Mutating a minibinder against a bacterial STAS domain

The binder covers a surface made of a short helix, the loop that follows it, a strand and the edge of another helix. This surface belongs to the target, a bacterial STAS domain-containing protein, and the binder is a helical miniprotein of 77 residues. All structures and effects described here are computed predictions, not measurements.

Target sequence: MKVPILKQGNVLIATVQSVLSDQDFLTLQQDLSQQVNKYRAHGVVIDITELDVMDSFSTRTLRNIANILKLRGAETIIVGMQPDVAFAMVQLGLTLPNVKTARDLEEGLALLHGTH

Starting binder sequence: SRDARVAKLEKIFDKAANDPEAFEEFKKGLKAKLPGLFKKRGPSSEQQDELVRILVEAAKNNPEGAAQIALVLLYHA

Predicted starting complex, target first:
């Protein structure tokens, strides 16, 4: 299953569905990496509002995505993380260095525009 | 602002890691918010205690990463 990616100006928006395989996450990594280069995107929002469960693989893959995109000049923001997902991440000892979180797409886009 | 909340959380984590009274204050504050975040049966009080301990410990090595997760738990209102 392929994650939809929308281009909005210099920002890419990926909308994660409720059911993704490990391969779907790896495909998302490849797609985002390619499109950041193609469109010279400076920011990526990954919307996980529909994602009910994260395990160690999906968390590490999201971290890898963020690290790869940062090396290519794009900031990554995760939006819509459910509290039970966040709780489970803490229980597994998982964190998201180099990734910002935001409540929803509107807040995530505001962070990327650098309101400072 | 969000950046101010992250910076505040990093300071809270540092205090909680080094001061048992600060740890208990943070735990009390987080536990007050956790039950309201779950629509179904949420974690037990003991699971919440352990979560706070793990979160503070994780922050020692990754303060910003831990703060990003804590924002979801504390400011998801």
């Amino acid at each position: 299953m392929k994650v939809p990616i929308l281009k909005q100006g210099n920002v890419l928006i990926a909308t994660v569905q409720s059911v993704l395989s490990d391969q779907d996450f790896l495909t998302l990594q490849q797609d985002l990496s390619q499109q950041v280069n193609k469109y010279r995107a400076h920011g990526v929002v990954i919307d996980i509002t529909e994602l009910d469960v994260m395990d160690s693989f999906s968390t590490r893959t999201l971290r890898n995505i963020a690290n790869i995109l940062k090396l290519r000049g794009a900031e990554t923001i995760i939006v819509g993380m459910q509290p039970d997902v966040a709780f489970a991440m803490v229980q597994l000892g998982l964190t998201l260095p180099n990734v910002k979180t935001a409540r929803d797409l509107e807040e995530g886009l505001a962070l990327l525009h650098g309101t400072h | 602002s969000r950046d101010a909340r992250v910076a505040k959380l990093e300071k809270i984590f540092d205090k909680a890691a080094n001061d048992p009274e600060a740890f208990e204050e943070f735990k009390k504050g987080l536990k007050a918010k956790l039950p309201g975040l779950f629509k179904k049966r949420g974690p037990s009080s003991e699971q919440q205690d352990e979560l706070v301990r793990i979160l503070v410990e994780a922050a020692k090595n990754n303060p910003e990463g831990a703060a990003q997760i804590a924002l979801v738990l504390l400011y998801h209102a």

Each variant is made from, and compared with, the best design so far, called the template. The starting binder is the first template.

The mutation Q68->R changes a glutamine in binder helix 4 that lies against target V99 and K100 and hydrogen-bonds to T101. The variant's affinity is estimated to be lower than the template's. Its placement on the target is uncertain, but arginine is probably a poor substitute for a shorter amide that can both donate and accept hydrogen bonds along the strand.

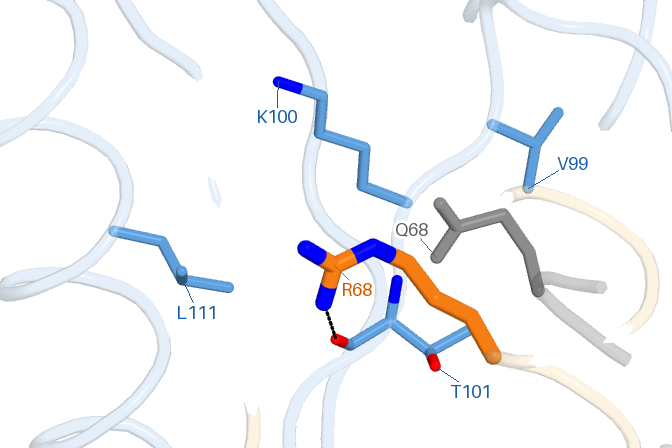
Binder Q68->R, with the old side chain in gray, the new one in orange, and target V99, K100, T101 and L111 in blue. In every panel, a dashed line is a polar contact in that particular model; the text counts only contacts that most of the models share.

The next variant combines R2->N and H76->L. Binder R2, in helix 1, hydrogen-bonds to the backbone of target T101 and touches L111, while binder H76, in helix 4, rests on target P83. The pair does essentially nothing to predicted binding. Both replacements keep these contacts, which suggests that neither original side chain is specifically required here.

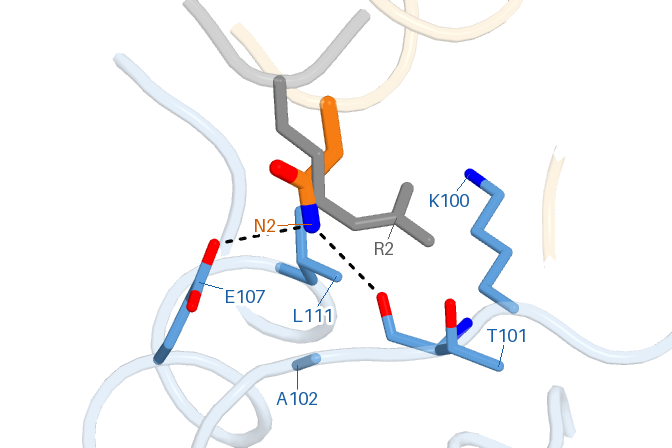
Binder R2->N near target T101, E107 and L111.

The mutations L51->R and I69->K alter a leucine in binder helix 3 that touches target F87 and V90, and an isoleucine in helix 4 that touches target M81, A86 and M89. For modelled binding, the combination is highly detrimental. No reliable arrangement of the complex emerges. Burying positive charge against these nonpolar residues is a likely cause, although the two effects cannot be separated.

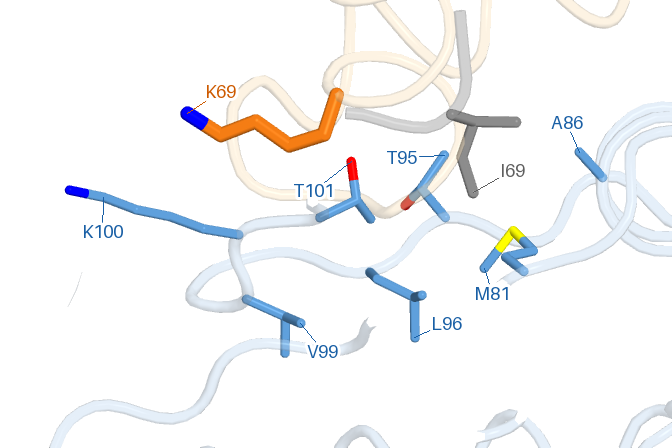
Binder I69->K, laid onto the template's pose, near target M81, A86 and L96.

The binder is next altered by V72->F, where helix 4 meets target M81 and A86. Its predicted grip is greatly loosened. The variant cannot be placed with confidence, plausibly because a space that fits valine has no room for an aromatic ring.

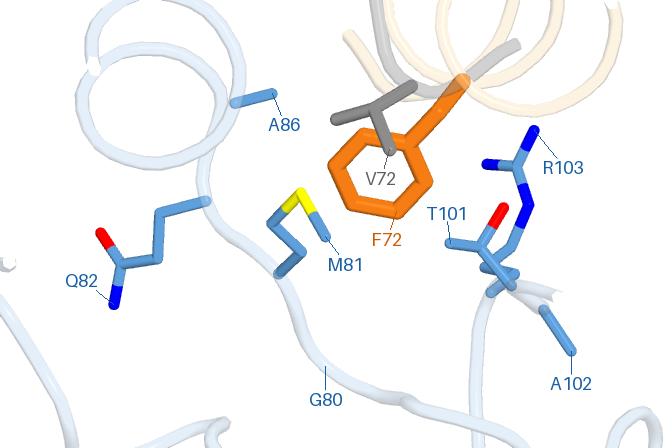
Binder V72->F beside target M81, A86 and T101.

With L51->Y and I69->L, the changes again fall on the binder leucine over target F87 and V90 and the isoleucine over target M81, A86 and M89. In the prediction, this variant looks like a wash. The tyrosine keeps the old contacts and adds a hydrogen bond to target Q91, while the new leucine touches target M89, V90 and T95. Binder Q68 also trades a hydrogen bond to target T101 for one to V99. The two sites seem to tolerate other largely nonpolar side chains, though gains and losses may cancel.

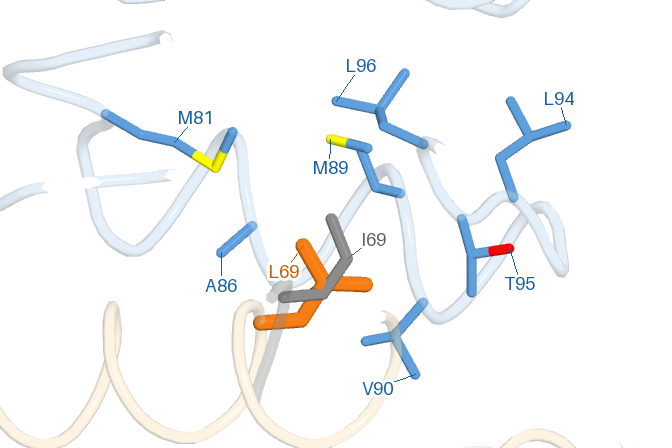
Binder I69->L among target M81, A86, M89, V90 and T95.

The mutation L71->H replaces a residue of binder helix 4 that only grazes target T101. The estimated affinity is close to that of the template, which remains the starting binder. The histidine makes no lasting target contact, so this position is probably peripheral.

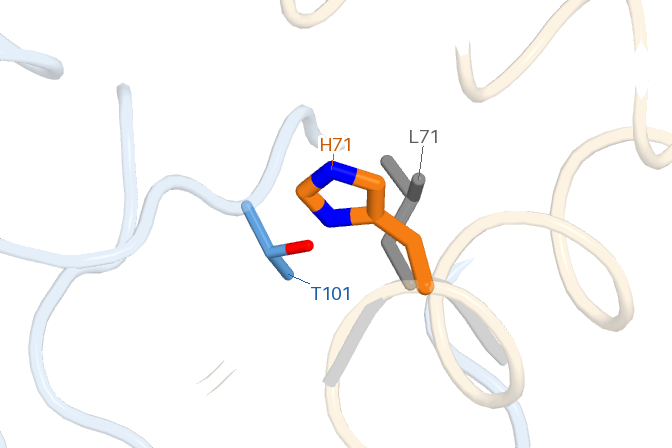
Binder L71->H near target T101.

Another variant pairs L51->W, over target F87 and V90, with Y75->D, at a helix 4 tyrosine that has no consistent partner on the target. The effect on predicted binding is to improve it, and the variant becomes the template. Binder W51 keeps the leucine's contacts and hydrogen-bonds to the backbone of target F87. Binder D75 forms a salt bridge with target R103, despite lying near the negative charge of target E107. A broad ring with a hydrogen-bond donor and a complementary charge could each help, and this comparison does not divide the credit.

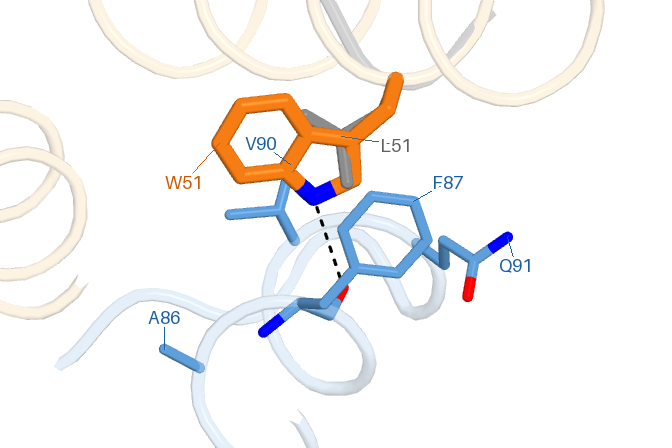
Binder L51->W beside target F87, V90 and Q91.

The mutation I54->K changes a residue of binder helix 3 that rests on target V90. It is predicted to be beneficial for binding and is carried forward. The lysine lies along target Q91 and hydrogen-bonds to its backbone. A long, flexible chain with a polar tip probably suits this rim of the nonpolar patch.

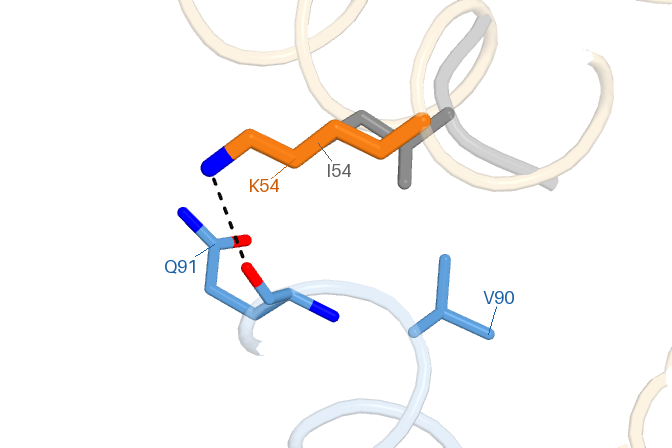
Binder I54->K with target V90 and Q91.

The binder is then altered by L37->H and E64->D. In the template, the loop leucine touches target F87, and the helix 4 glutamate brushes target K100. The modelled grip is loosened. The histidine has no stable contact, the aspartate only skims target V99, and binder D75 loses its salt bridge to target R103. Either the lost nonpolar contact or the lost ion pair could matter, and neither mutation is isolated.

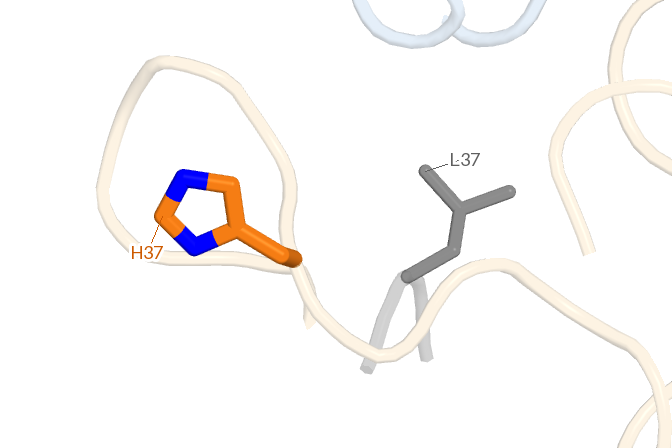
Binder L37->H, with the template laid onto the variant's pose and no target residue close enough to draw.

The mutation L73->G removes a side chain of binder helix 4 that sits against target P83 and A86. By computation, this looks like a large step backward. Glycine makes no sustained contact with the target. It probably leaves a cavity, and its flexibility may also destabilize the helix.

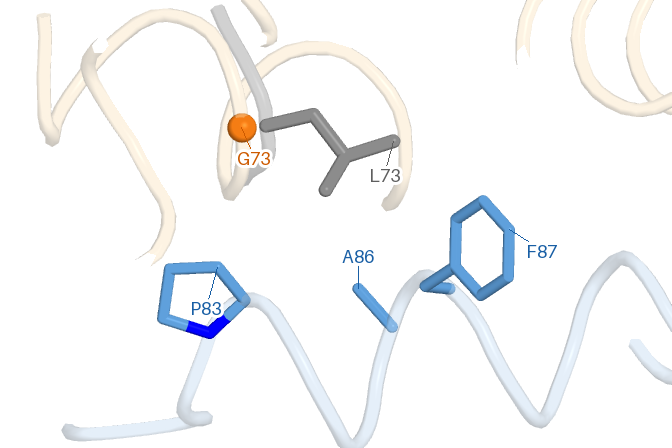
Binder L73->G opposite target P83, A86 and F87.

In D75->Q, a neutral amide replaces the binder aspartate paired with target R103. The variant's affinity is estimated to be far lower than the template's. The glutamine hardly reaches target R103 and E107, and the salt bridge is gone. Because this mutation comes alone, it supports a role for the aspartate itself, most likely through its charge.

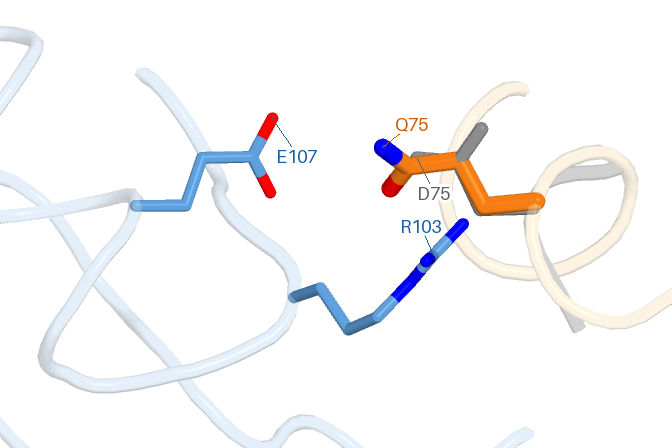
Binder D75->Q with target R103 and E107.

The next variant carries R2->N and W51->F. Binder R2 hydrogen-bonds to target T101 and touches L111, while binder W51 covers target F87, V90 and Q91. Together the mutations reduce predicted binding. The asparagine keeps only the bond to the target T101 backbone, and the phenylalanine loses both the contact with target Q91 and the bond to the F87 backbone. Since R2->N is tolerated in an earlier pair, suspicion falls on the smaller ring, which has no donor, but the evidence is indirect.

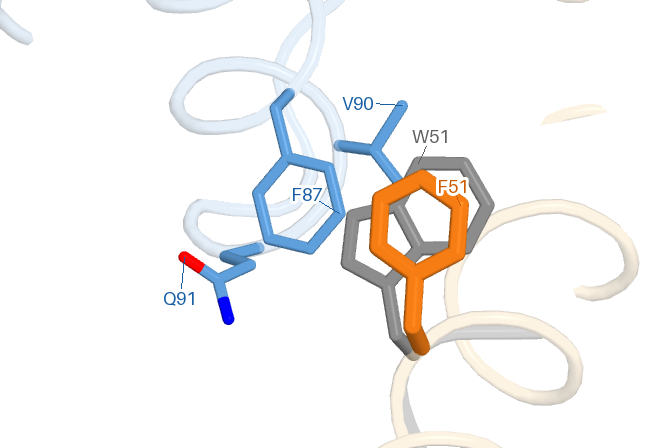
Binder W51->F beside target F87, V90 and Q91.

The mutation D75->W puts a large aromatic group in place of the binder's salt bridge to target R103. For computed binding, it is strongly detrimental. The tryptophan spreads over target T101, A102 and R103, but binder D3 loses a salt bridge to target K100, and the backbone of binder Q68 loses its bond to target T101. Broader contact apparently cannot replace charge pairing here.

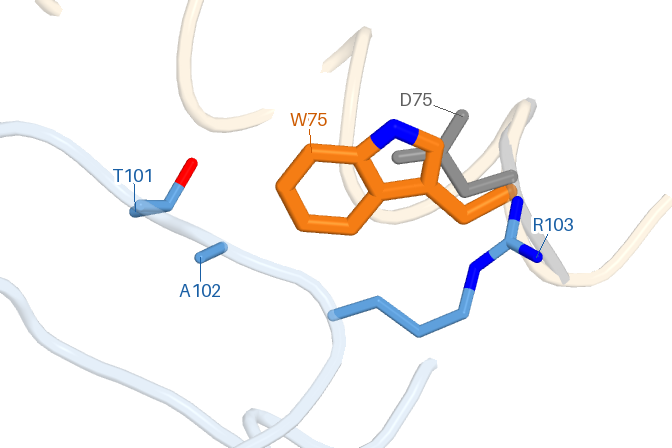
Binder D75->W against target T101, A102 and R103.

The binder is altered by N62->D, in the loop before helix 4, where the asparagine hydrogen-bonds to target T95 and touches P97. Its predicted grip is tightened, and this variant becomes the template. The aspartate retains both interactions and also settles against target T95. A carboxylate of nearly the same shape may accept a stronger hydrogen bond, though so small a change in contacts does not fully explain the gain.

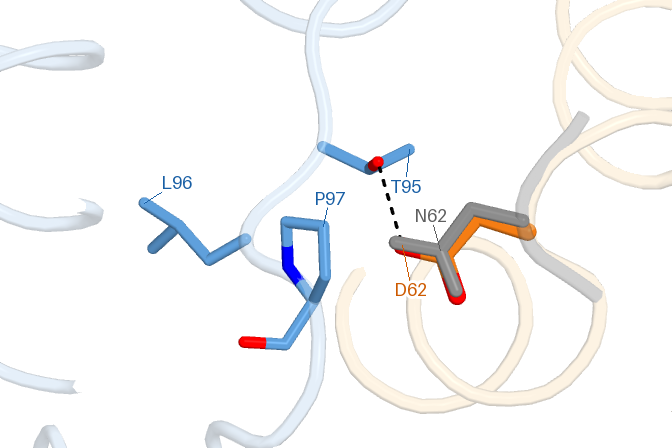
Binder N62->D beside target T95, L96 and P97.

The pair K54->P and D62->I replaces the binder lysine bonded to the target Q91 backbone and the aspartate bonded to target T95. In the prediction, this looks like a major setback. No trustworthy binding geometry results. Proline may distort helix 3, and neither new side chain can make the old hydrogen bond, so either mutation could be responsible.

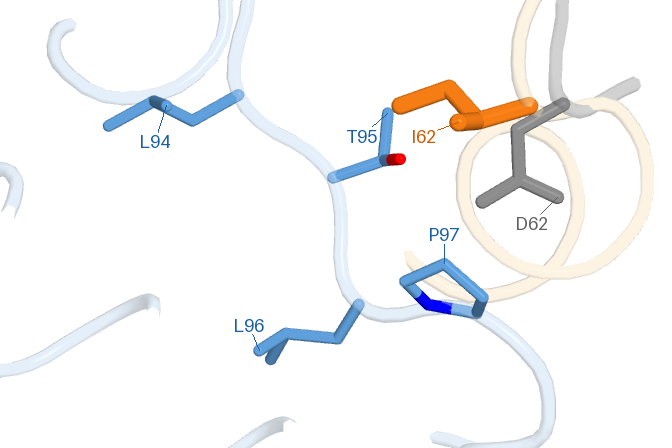
Binder D62->I, laid onto the template's pose, near target T95 and P97.

The mutation Q68->S shortens the binder residue that lies along target K100 and hydrogen-bonds to both the backbone and side chain of T101. The estimated affinity falls below the template's. Serine still touches target T101, but only the bond made by its own backbone survives. With arginine also unfavorable here, the site seems to suit glutamine's particular reach and amide group.

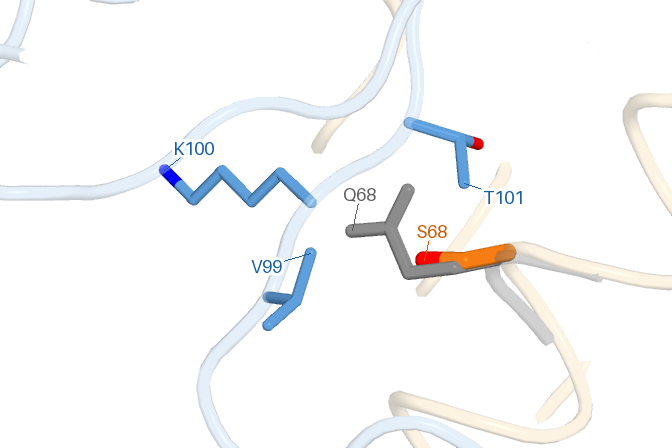
Binder Q68->S with target V99, K100 and T101.

The mutation V72->I adds one carbon to the binder valine nestled among target M81, A86 and T101. Its modelled effect is to reduce binding. Isoleucine touches the same residues, but binder F38 loses contact with target P83 and D84, and binder R2 with target L111. As with phenylalanine, extra bulk probably wedges the surfaces apart.

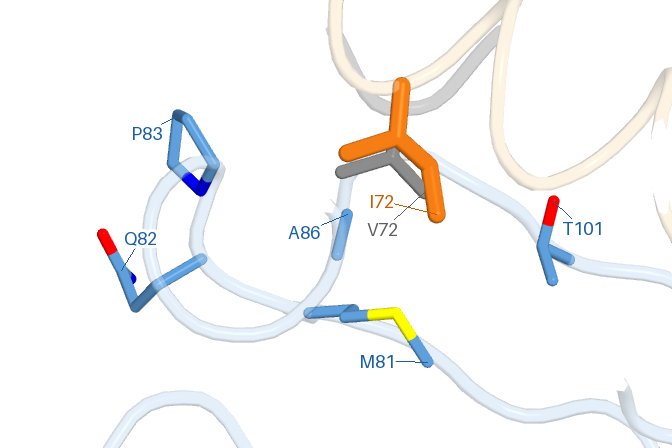
Binder V72->I among target M81, A86 and T101.

The mutations F38->E and D62->L change two binder loop residues, the first covering target P83, D84 and F87 and the second engaging target T95 and P97. The combination is expected to be very detrimental to binding. The complex has no dependable predicted geometry. Glutamate would replace aromatic packing with a like charge near target D84, and leucine cannot hydrogen-bond through its side chain, but their separate costs are unknown.

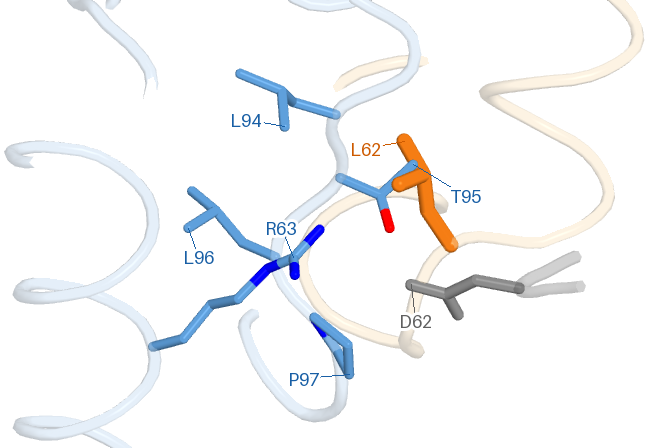
Binder D62->L, laid onto the template's pose, near target L94, T95 and P97.

The binder is altered by A58->Y, at a helix 3 alanine that just reaches target T95. Its computed grip is loosened. The tyrosine touches target V90, G93, L94 and T95 and hydrogen-bonds to the L94 backbone. However, binder D62 loses its bond to target T95, and binder K39 its bond to target D84. The new contacts seem to be worth less than those they displace.

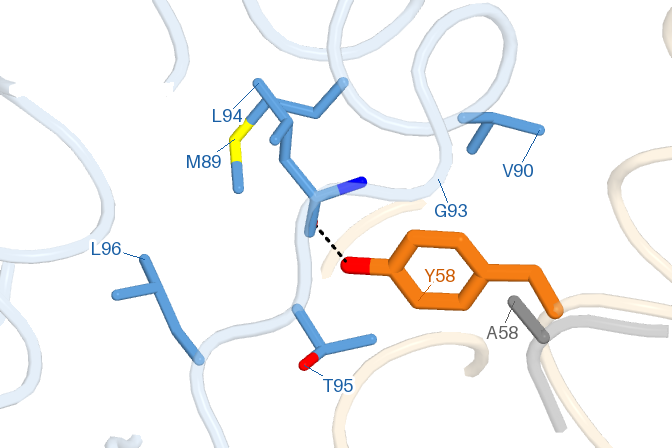
Binder A58->Y beside target V90, G93, L94 and T95.

The best design overall carries L51->W, I54->K, N62->D and Y75->D, and is predicted to bind far better than the starting binder, with a confidently modelled interface.

Final binder sequence: SRDARVAKLEKIFDKAANDPEAFEEFKKGLKAKLPGLFKKRGPSSEQQDEWVRKLVEAAKNDPEGAAQIALVLLDHA

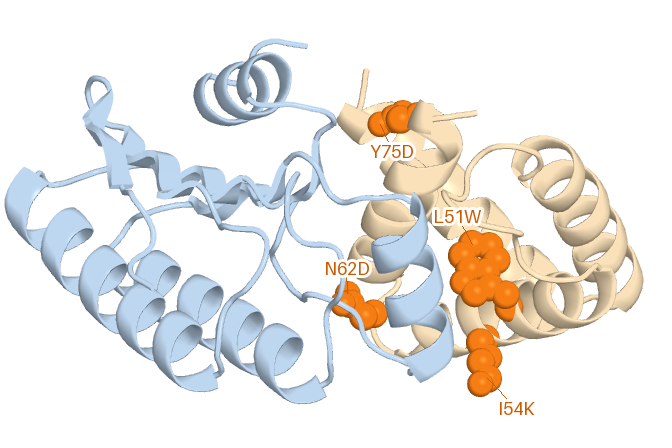
The final complex, with the target in pale blue, the binder in pale orange and the side chains that differ from the start as orange spheres.

The predictions favor a closely fitted nonpolar core over target M81, P83, A86, F87, M89 and V90. On the binder, this means a small valine at 72, leucine at 73, an aliphatic residue at 69 and, on the evidence of paired mutations, tryptophan at 51 and phenylalanine at 38.

Around that core, they favor specific polar partners: binder K54 for the target Q91 backbone, binder D62 for target T95, binder Q68 for target T101, and binder D75 facing target R103. That last pair remains in contact in the final model, although its salt bridge is not evident there. The predictions argue against putting charge or glycine in the core, adding bulk at binder positions 58 and 72, and giving up the acid at 75 or the hydrogen bonds at the rim, even for a side chain that touches more of the target.